# Fitting a nanobody to a SPOR domain

This site on a SPOR domain-containing protein from Photobacterium poses a mixed chemical problem. Its strands display aromatic rings alongside positively charged side chains, and a nearby loop exposes backbone groups. A binder has to cover the greasy surfaces without leaving the polar ones unpartnered.

Target sequence: MVESREPQKASYEFAAAPETGFTVQVLGLSQNNGFAPYVAKLPGQQPVWINQKTYREKPWYTLLYGHFKTVEEAQAAIQQLPGDIQSFGPFVRSLAKIHQSPEPKLTKVN

Starting nanobody (VHH): QVQLVESGGGLVQAEGSLRLSCLVSGDIGSDYSMGWYRQAPGKQREFVARIDNEDYTFYADSVRGRFTISKDNSKKTLYLQMGSLQPEDTAVYYCRLNSLGQYWGQGTQVTVSS

Predicted complex (target, then binder):
Amino acid sequence: MVESREPQKASYEFAAAPETGFTVQVLGLSQNNGFAPYVAKLPGQQPVWINQKTYREKPWYTLLYGHFKTVEEAQAAIQQLPGDIQSFGPFVRSLAKIHQSPEPKLTKVN
Amino acid sequence: QVQLVESGGGLVQAEGSLRLSCLVSGDIGSDYSMGWYRQAPGKQREFVARIDNEDYTFYADSVRGRFTISKDNSKKTLYLQMGSLQPEDTAVYYCRLNSLGQYWGQGTQVTVSS
């Protein structure tokens, strides 16, 4: 094997998932196969992640939109989302708290 | 299964007050937002207020200073104290939960007479 270009898993997750600031939790699903139509409606200038977490021994998935310095910036971003997305009840989450969970598994989807 | 049941709606005169309640049942997890939305006839459902599990609140500009959202964890109840009500506040008010999943209540009618 001449070329050793293995994926840099740790650097990929670090580059894709900032540990400070705020994001917007858009919605959650019990399966990781239903987010595509909602991702397509999100503004393209912000990063988008799916966070896999375990709740009562079952997987749950939440769609996270954006990386913002302040709660106020994140709240303003919610107001710019399409109305059908806003109807899910998006809310601001701290990225530091998301990373403090026992099993953070953030995957960038854009 | 999560269920949300609103109560406290009714008819009130302008400048009056009402308190809406939303009783939450089922397992909602530790990271969530609860809130109120409203829908007037012929309009899209619009955000009113929300409160999260850390008690941070956020209000629509049209209700800021007049409405107060709160929750009582021991009673599993979300509240909306509405003051200085105007006819423009007339709508069906819906309790909203965003947590592991997304849930709506059935709605409660608020009518503000002029």

Residues are numbered sequentially along each chain, not by an antibody scheme. All structures and changes in binding are computed, not measured. Each design mutates the current lead, the best binder up to that point.

## 1. F58D

Binder Phe58, in CDR2, rests against Gln75 on a target helix. Applied to the starting nanobody, F58D is predicted to be roughly binding-neutral and is not kept. Asp58 still meets Gln75, whose hydrogen bond passes from binder Arg50 to the backbone of binder Thr57. The ring appears dispensable.

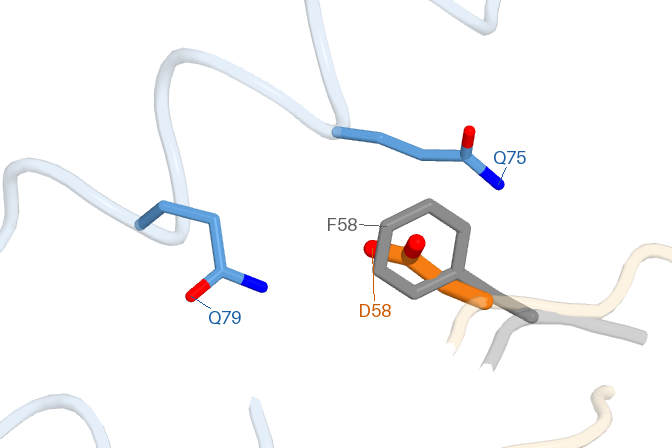
F58D near target Gln75 and Gln79, with the old side chain gray, the new one orange and target residues blue. Each close-up shows one of several predicted models, with close polar atoms joined by dashes; the discussion ignores those that don't recur across predictions.

## 2. D31E and Y56I

Asp31 in CDR1 forms salt bridges with target Lys53 and Arg93, while Tyr56 in CDR2 has no stable contact. The variant is modelled to bind more tightly than the current lead and replaces it. Glu31 pairs with Lys53 and lies against Arg93, and Ile56 grazes target Gln75. These contacts do not clearly explain the gain, and neither mutation can be credited alone.

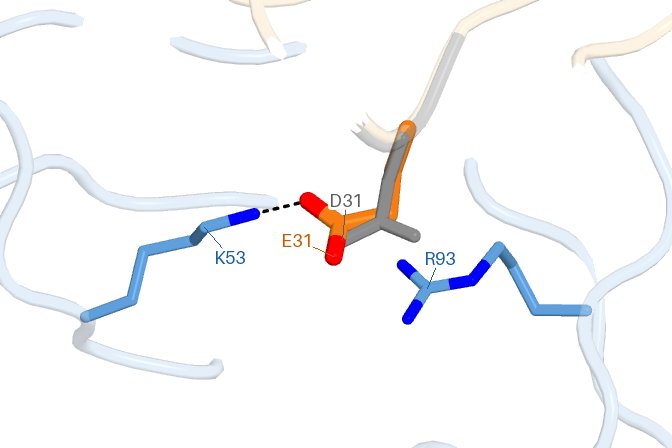
D31E beside target Lys53 and Arg93.

## 3. N98T

Asn98 in CDR3 hydrogen-bonds to the target backbone at Val26, Phe88 and Gly89. Swap in N98T and the predicted result is a much weaker binder, so Asn98 stays. Threonine makes none of these bonds and only skims the surface. Its shorter, branched side chain probably cannot reproduce the amide's reach and geometry.

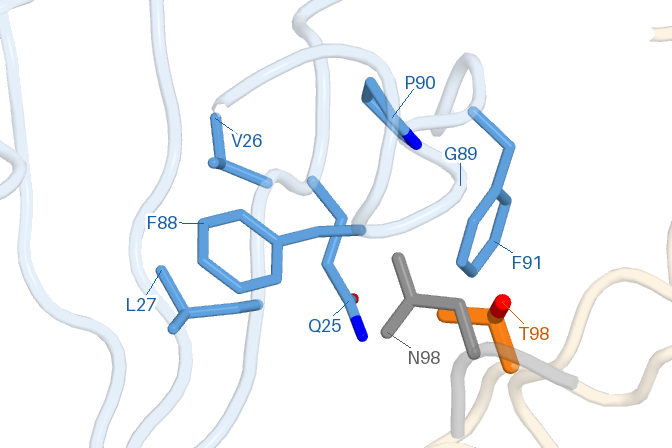
N98T among target residues including Val26, Phe88, Gly89 and Phe91.

## 4. Q102E

Gln102 in CDR3 lies against target Leu27 and Phe88 and hydrogen-bonds to the backbone of target Gly28. Q102E is predicted to be highly detrimental to binding and is dropped. Glu102 retains only the Phe88 contact. The shapes are nearly identical, so the likely cost is exchanging a hydrogen-bond donor for a partly buried charge.

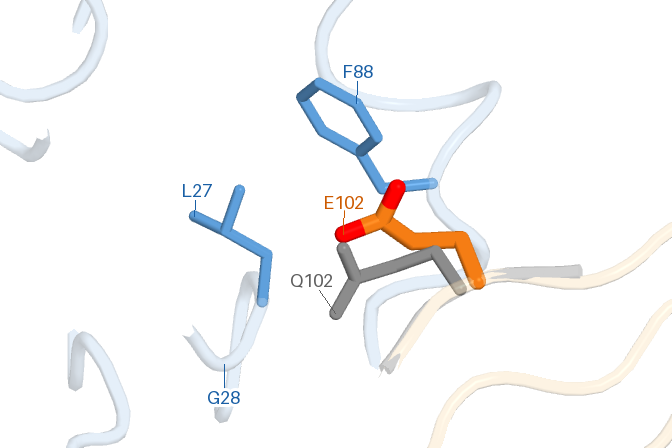
Q102E with target Leu27, Gly28 and Phe88.

## 5. G29D and Q102E

Gly29 in CDR1 brushes target Tyr55, and binder Gln102 contacts target Leu27, Gly28 and Phe88. Together, G29D and Q102E are expected to weaken the complex greatly, and neither is kept. Asp29 forms a salt bridge with target Lys53, but binder Glu31 loses its own. The added acid seems merely to take over a partner, while Glu102 again lacks the Gly28 bond.

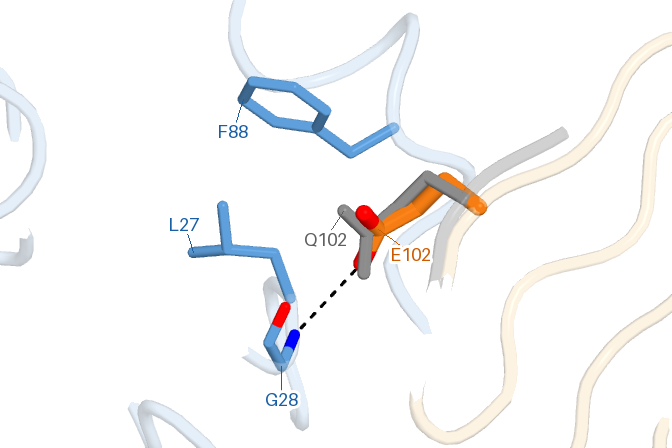
Q102E in the double mutant, with target Leu27, Gly28 and Phe88.

## 6. T57Y and L100S

Thr57 in CDR2 just reaches target Gln75. Leu100 in CDR3 sits against target Tyr55 and Trp60, with a backbone hydrogen bond to the latter. Applied to the current lead, the pair is predicted to disfavor binding and is set aside. Tyr57 remains marginal, and Ser100 contacts only Trp60. Reduced hydrophobic cover of the rings is a plausible cause, though not an isolated one.

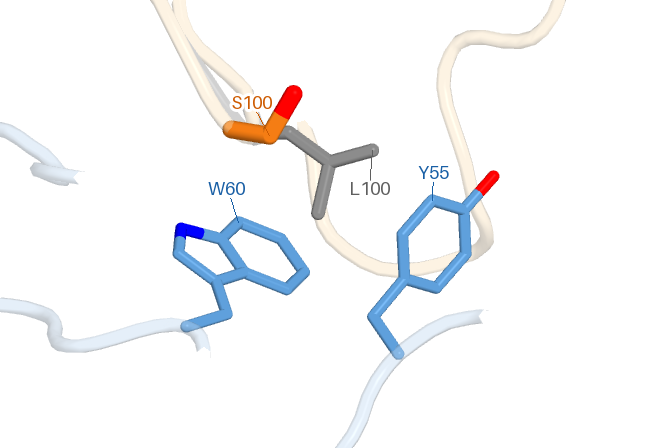
L100S beside target Tyr55 and Trp60.

## 7. G29V and E31W

In CDR1, Gly29 lightly touches target Tyr55, and Glu31 engages target Lys53 and Arg93. The variant is computed to bind far less tightly than the current lead and is discarded. It has no reliable pose, so contacts cannot explain the result. Lost charge pairing or added bulk could be responsible.

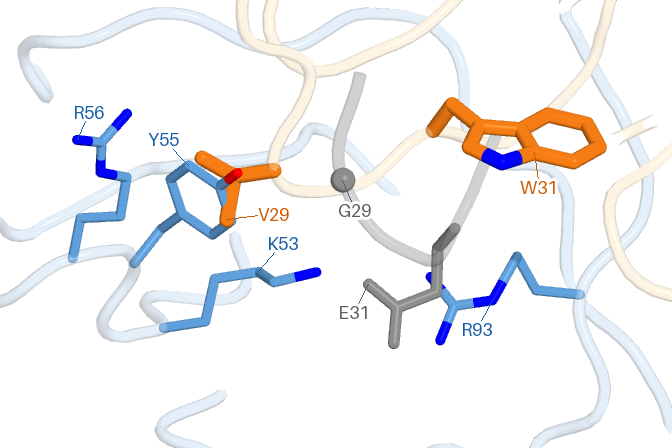
G29V and E31W laid onto the earlier design's pose, with target Lys53, Tyr55, Arg56 and Arg93.

## 8. Q102D

Binder Gln102 spans target Leu27 and Phe88 and bonds to the Gly28 backbone. With Q102D swapped in, the modelled binder ends up much weaker, and glutamine stays. Asp102 merely grazes target Trp60, and binder Tyr37, Glu54 and Asn98 each lose a polar interaction. Both acids fare poorly, suggesting that this position prefers a neutral amide.

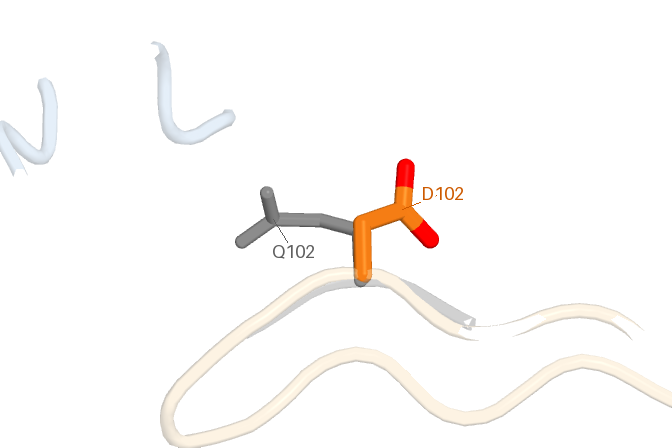
Q102D, with the old binder laid onto the new pose.

## 9. N53Q and S99L

Asn53 in CDR2 skims target Phe91, and Ser99 in CDR3 skims target Gln25 and Trp60. Relative to the current lead, the pair is predicted to be very detrimental and is not adopted. Both new residues remain peripheral, while binder Asp27 stops packing against target Tyr55 and binder Gln102 against target Leu27. The larger side chains may displace their neighbors, but their separate effects are unknown.

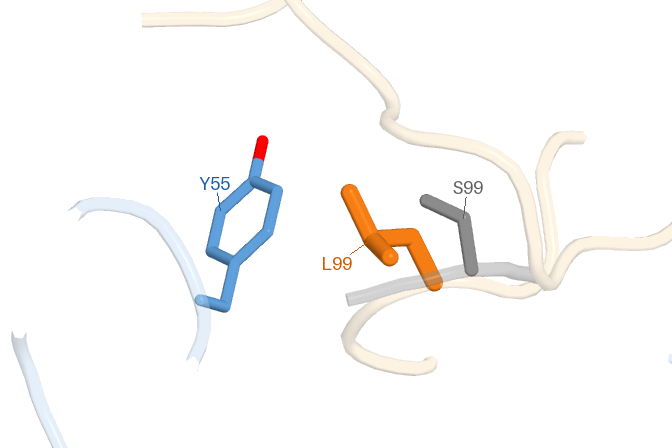
S99L near target Tyr55.

## 10. D52T

Asp52 in CDR2 makes only glancing contact with target Phe91 and Val92. D52T is expected to strengthen the complex, and this design becomes the current lead. Thr52 settles against Phe91, and binder Ile56 against target Val71 and Val92. Binder Glu54 trades its salt bridge with target Lys97 for a bond to the backbone of target Ser94. A neutral side chain with a methyl group probably suits this nonpolar patch better than a carboxylate.

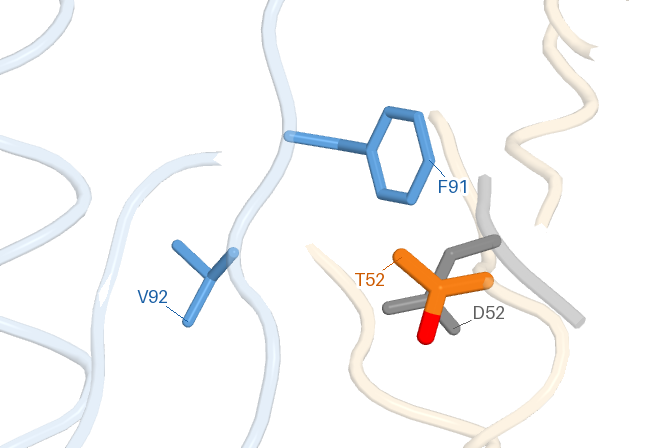
D52T beside target Phe91 and Val92.

## 11. E31R and T52N

Binder Glu31 now bridges to both Lys53 and Arg93 of the target, and binder Thr52 rests on target Phe91. Applied together, E31R and T52N strongly disfavor predicted binding and are dropped. Arg31 brings positive charge close to both basic residues, while Asn52 hardly reaches Phe91. Repulsion and looser packing may both contribute.

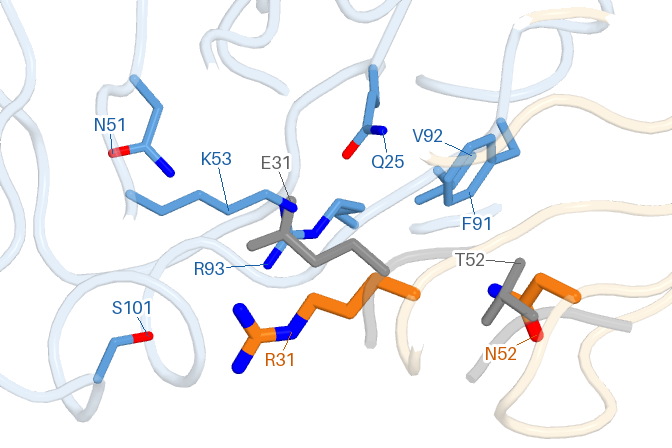
E31R and T52N with target residues including Lys53, Phe91, Val92 and Arg93.

## 12. S30M and L100V

Ser30 in CDR1 hydrogen-bonds to target Lys53, and binder Leu100 covers target Tyr55 and Trp60. The variant is modelled to bind about as tightly as the current lead, which stays. Met30 has no lasting contact, but Val100 reaches both rings. Unless the effects cancel, the serine bond matters little and a smaller aliphatic residue is enough.

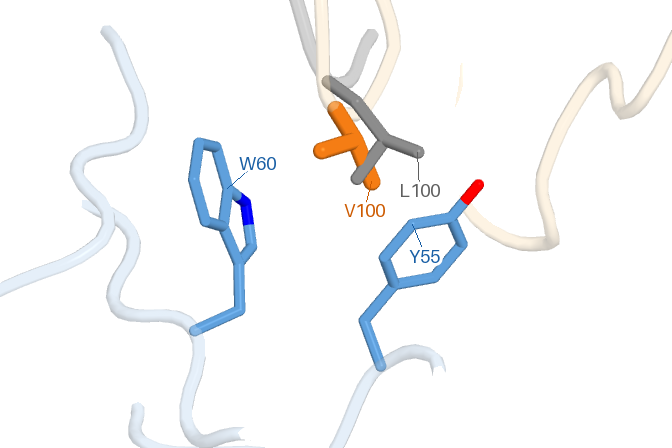
L100V beside target Tyr55 and Trp60.

## 13. R96T

Arg96 in CDR3 hydrogen-bonds to the backbone of target Ser87. Swap in R96T and the binder is predicted to end up weaker, so arginine is retained. Thr96 makes no steady contact, presumably because it is too short to span the gap.

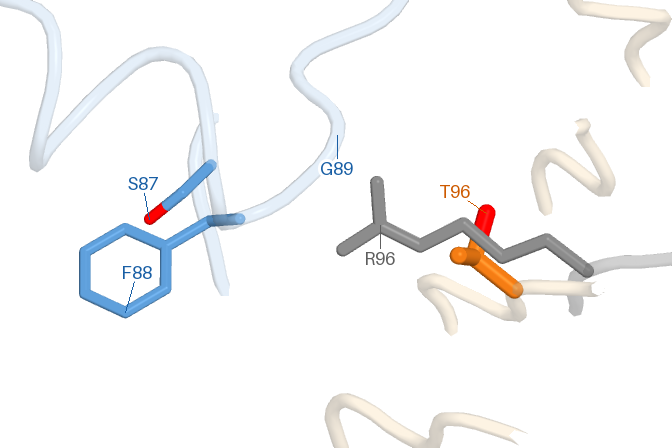
R96T with target Ser87, Phe88 and Gly89.

## 14. F58K and R96F

Binder Phe58 leans on target Gln75, and binder Arg96 bonds to the target backbone at Ser87. The combination is computed to be detrimental to binding and is not carried forward. Lys58 keeps the Gln75 contact, while Phe96 lies against target Phe88 and Gly89. That packing may not repay the lost hydrogen bond, although Lys58 could also carry a cost.

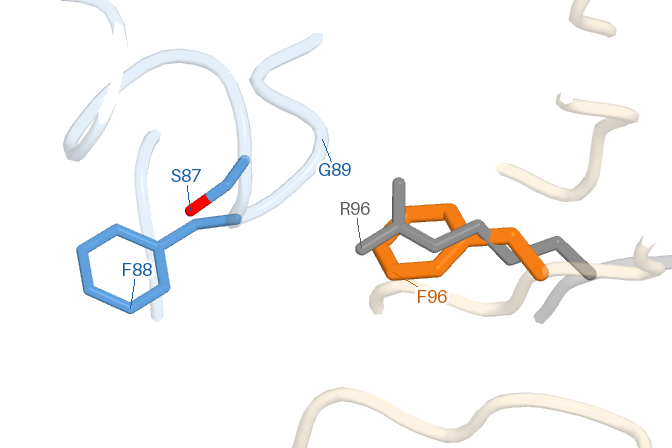
R96F with target Ser87, Phe88 and Gly89.

## 15. S30T and R50E

Binder Ser30 hydrogen-bonds to target Lys53, as Arg50 in CDR2 does to target Gln75. These mutations are expected to leave the complex about as stable as before, and the current lead stands. Thr30 preserves its bond, whereas Glu50 only brushes target Gln75 and Phe91. Tolerance of a charge reversal suggests that Arg50 contributes little.

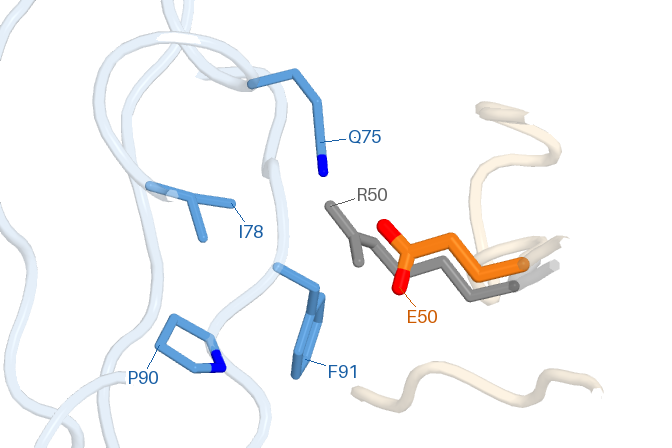
R50E near target Gln75, Ile78, Pro90 and Phe91.

## 16. F58D and L100I

Binder Phe58 contacts target Gln75, and binder Leu100 contacts target Tyr55 and Trp60. Applied to the current lead, the pair is predicted to favor binding, and both mutations are kept. The new residues retain those partners. Binder Thr57 gains a hydrogen bond to Gln75 and binder Gln102 one to the backbone of target Phe88, while binder Asp27 lets go of Tyr55. F58D alone is neutral in the starting design, which hints that isoleucine's shape helps, but the backgrounds differ.

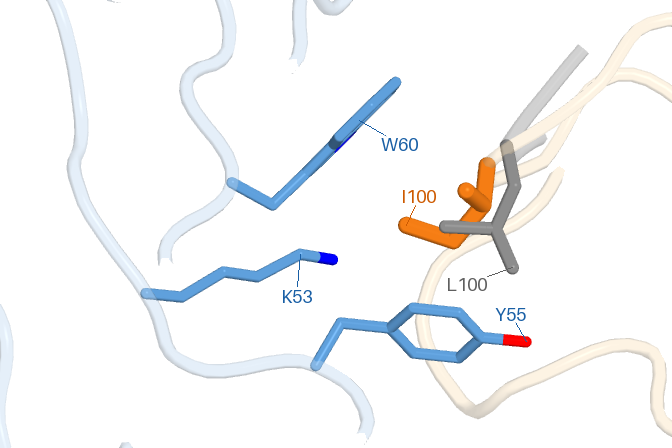
L100I with target Lys53, Tyr55 and Trp60.

## 17. R50K and E54Y

Binder Arg50 now only grazes target Ile78, Pro90 and Phe91. Glu54 in CDR2 pairs with target Arg93, bonds to the Ser94 backbone and lies against Lys97. The variant is predicted to bind far less tightly and is discarded. The pose shifts: Lys50 bonds to the Pro90 backbone, Tyr54 moves onto target Val71 and Val92, and CDR1 loses its salt bridges to target Lys53 and Arg56. Glu54 may help hold the orientation, though neither mutation is tested alone.

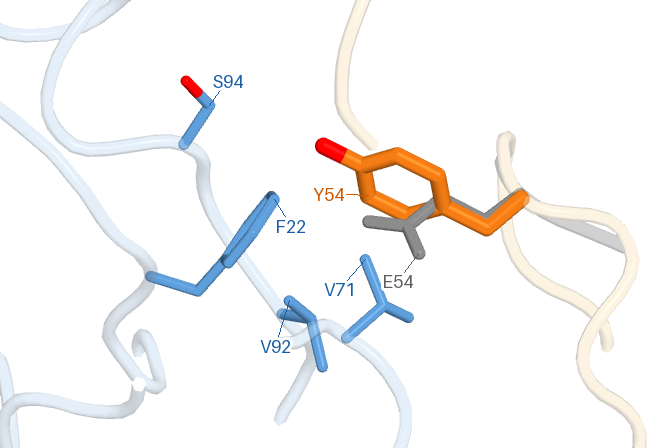
E54Y with target Phe22, Val71, Val92 and Ser94, the old binder laid onto the new pose.

## What this target wants from a binder

The best design overall is design 16, which carries D31E, D52T, Y56I, F58D and L100I. It is predicted to bind far better than the start, with a confidently modelled interface.

Final sequence: QVQLVESGGGLVQAEGSLRLSCLVSGDIGSEYSMGWYRQAPGKQREFVARITNEDITDYADSVRGRFTISKDNSKKTLYLQMGSLQPEDTAVYYCRLNSIGQYWGQGTQVTVSS

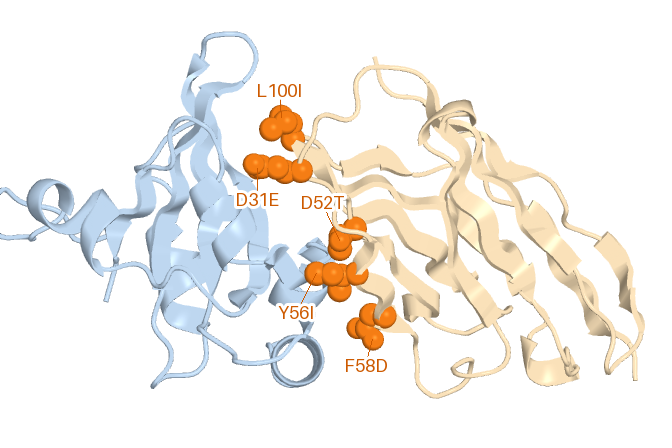
The final complex, with the target pale blue, the binder pale orange and side chains that differ from the start as orange spheres.

The predictions favor acids at binder positions 27, 31 and 54, facing target Arg56, Lys53 and Arg93. On the nonpolar patches they favor compact, uncharged side chains: Thr52 against target Phe91, Ile56 against target Val71 and Val92, and an aliphatic residue such as Ile100 across target Tyr55 and Trp60. In CDR3 they favor keeping Arg96, Asn98 and Gln102, whose length and hydrogen-bond donors appear to match the target backbone from Ser87 to Gly89.

Binder positions 30 and 58 look tolerant, and position 50 accepts glutamate. The predictions argue against an acid at 102 or threonine at 96 or 98. With less certainty, because the mutations come in pairs, they also disfavor a basic or bulky residue at 31, tyrosine at 54, serine at 100 and extra bulk at 29, 53 or 99.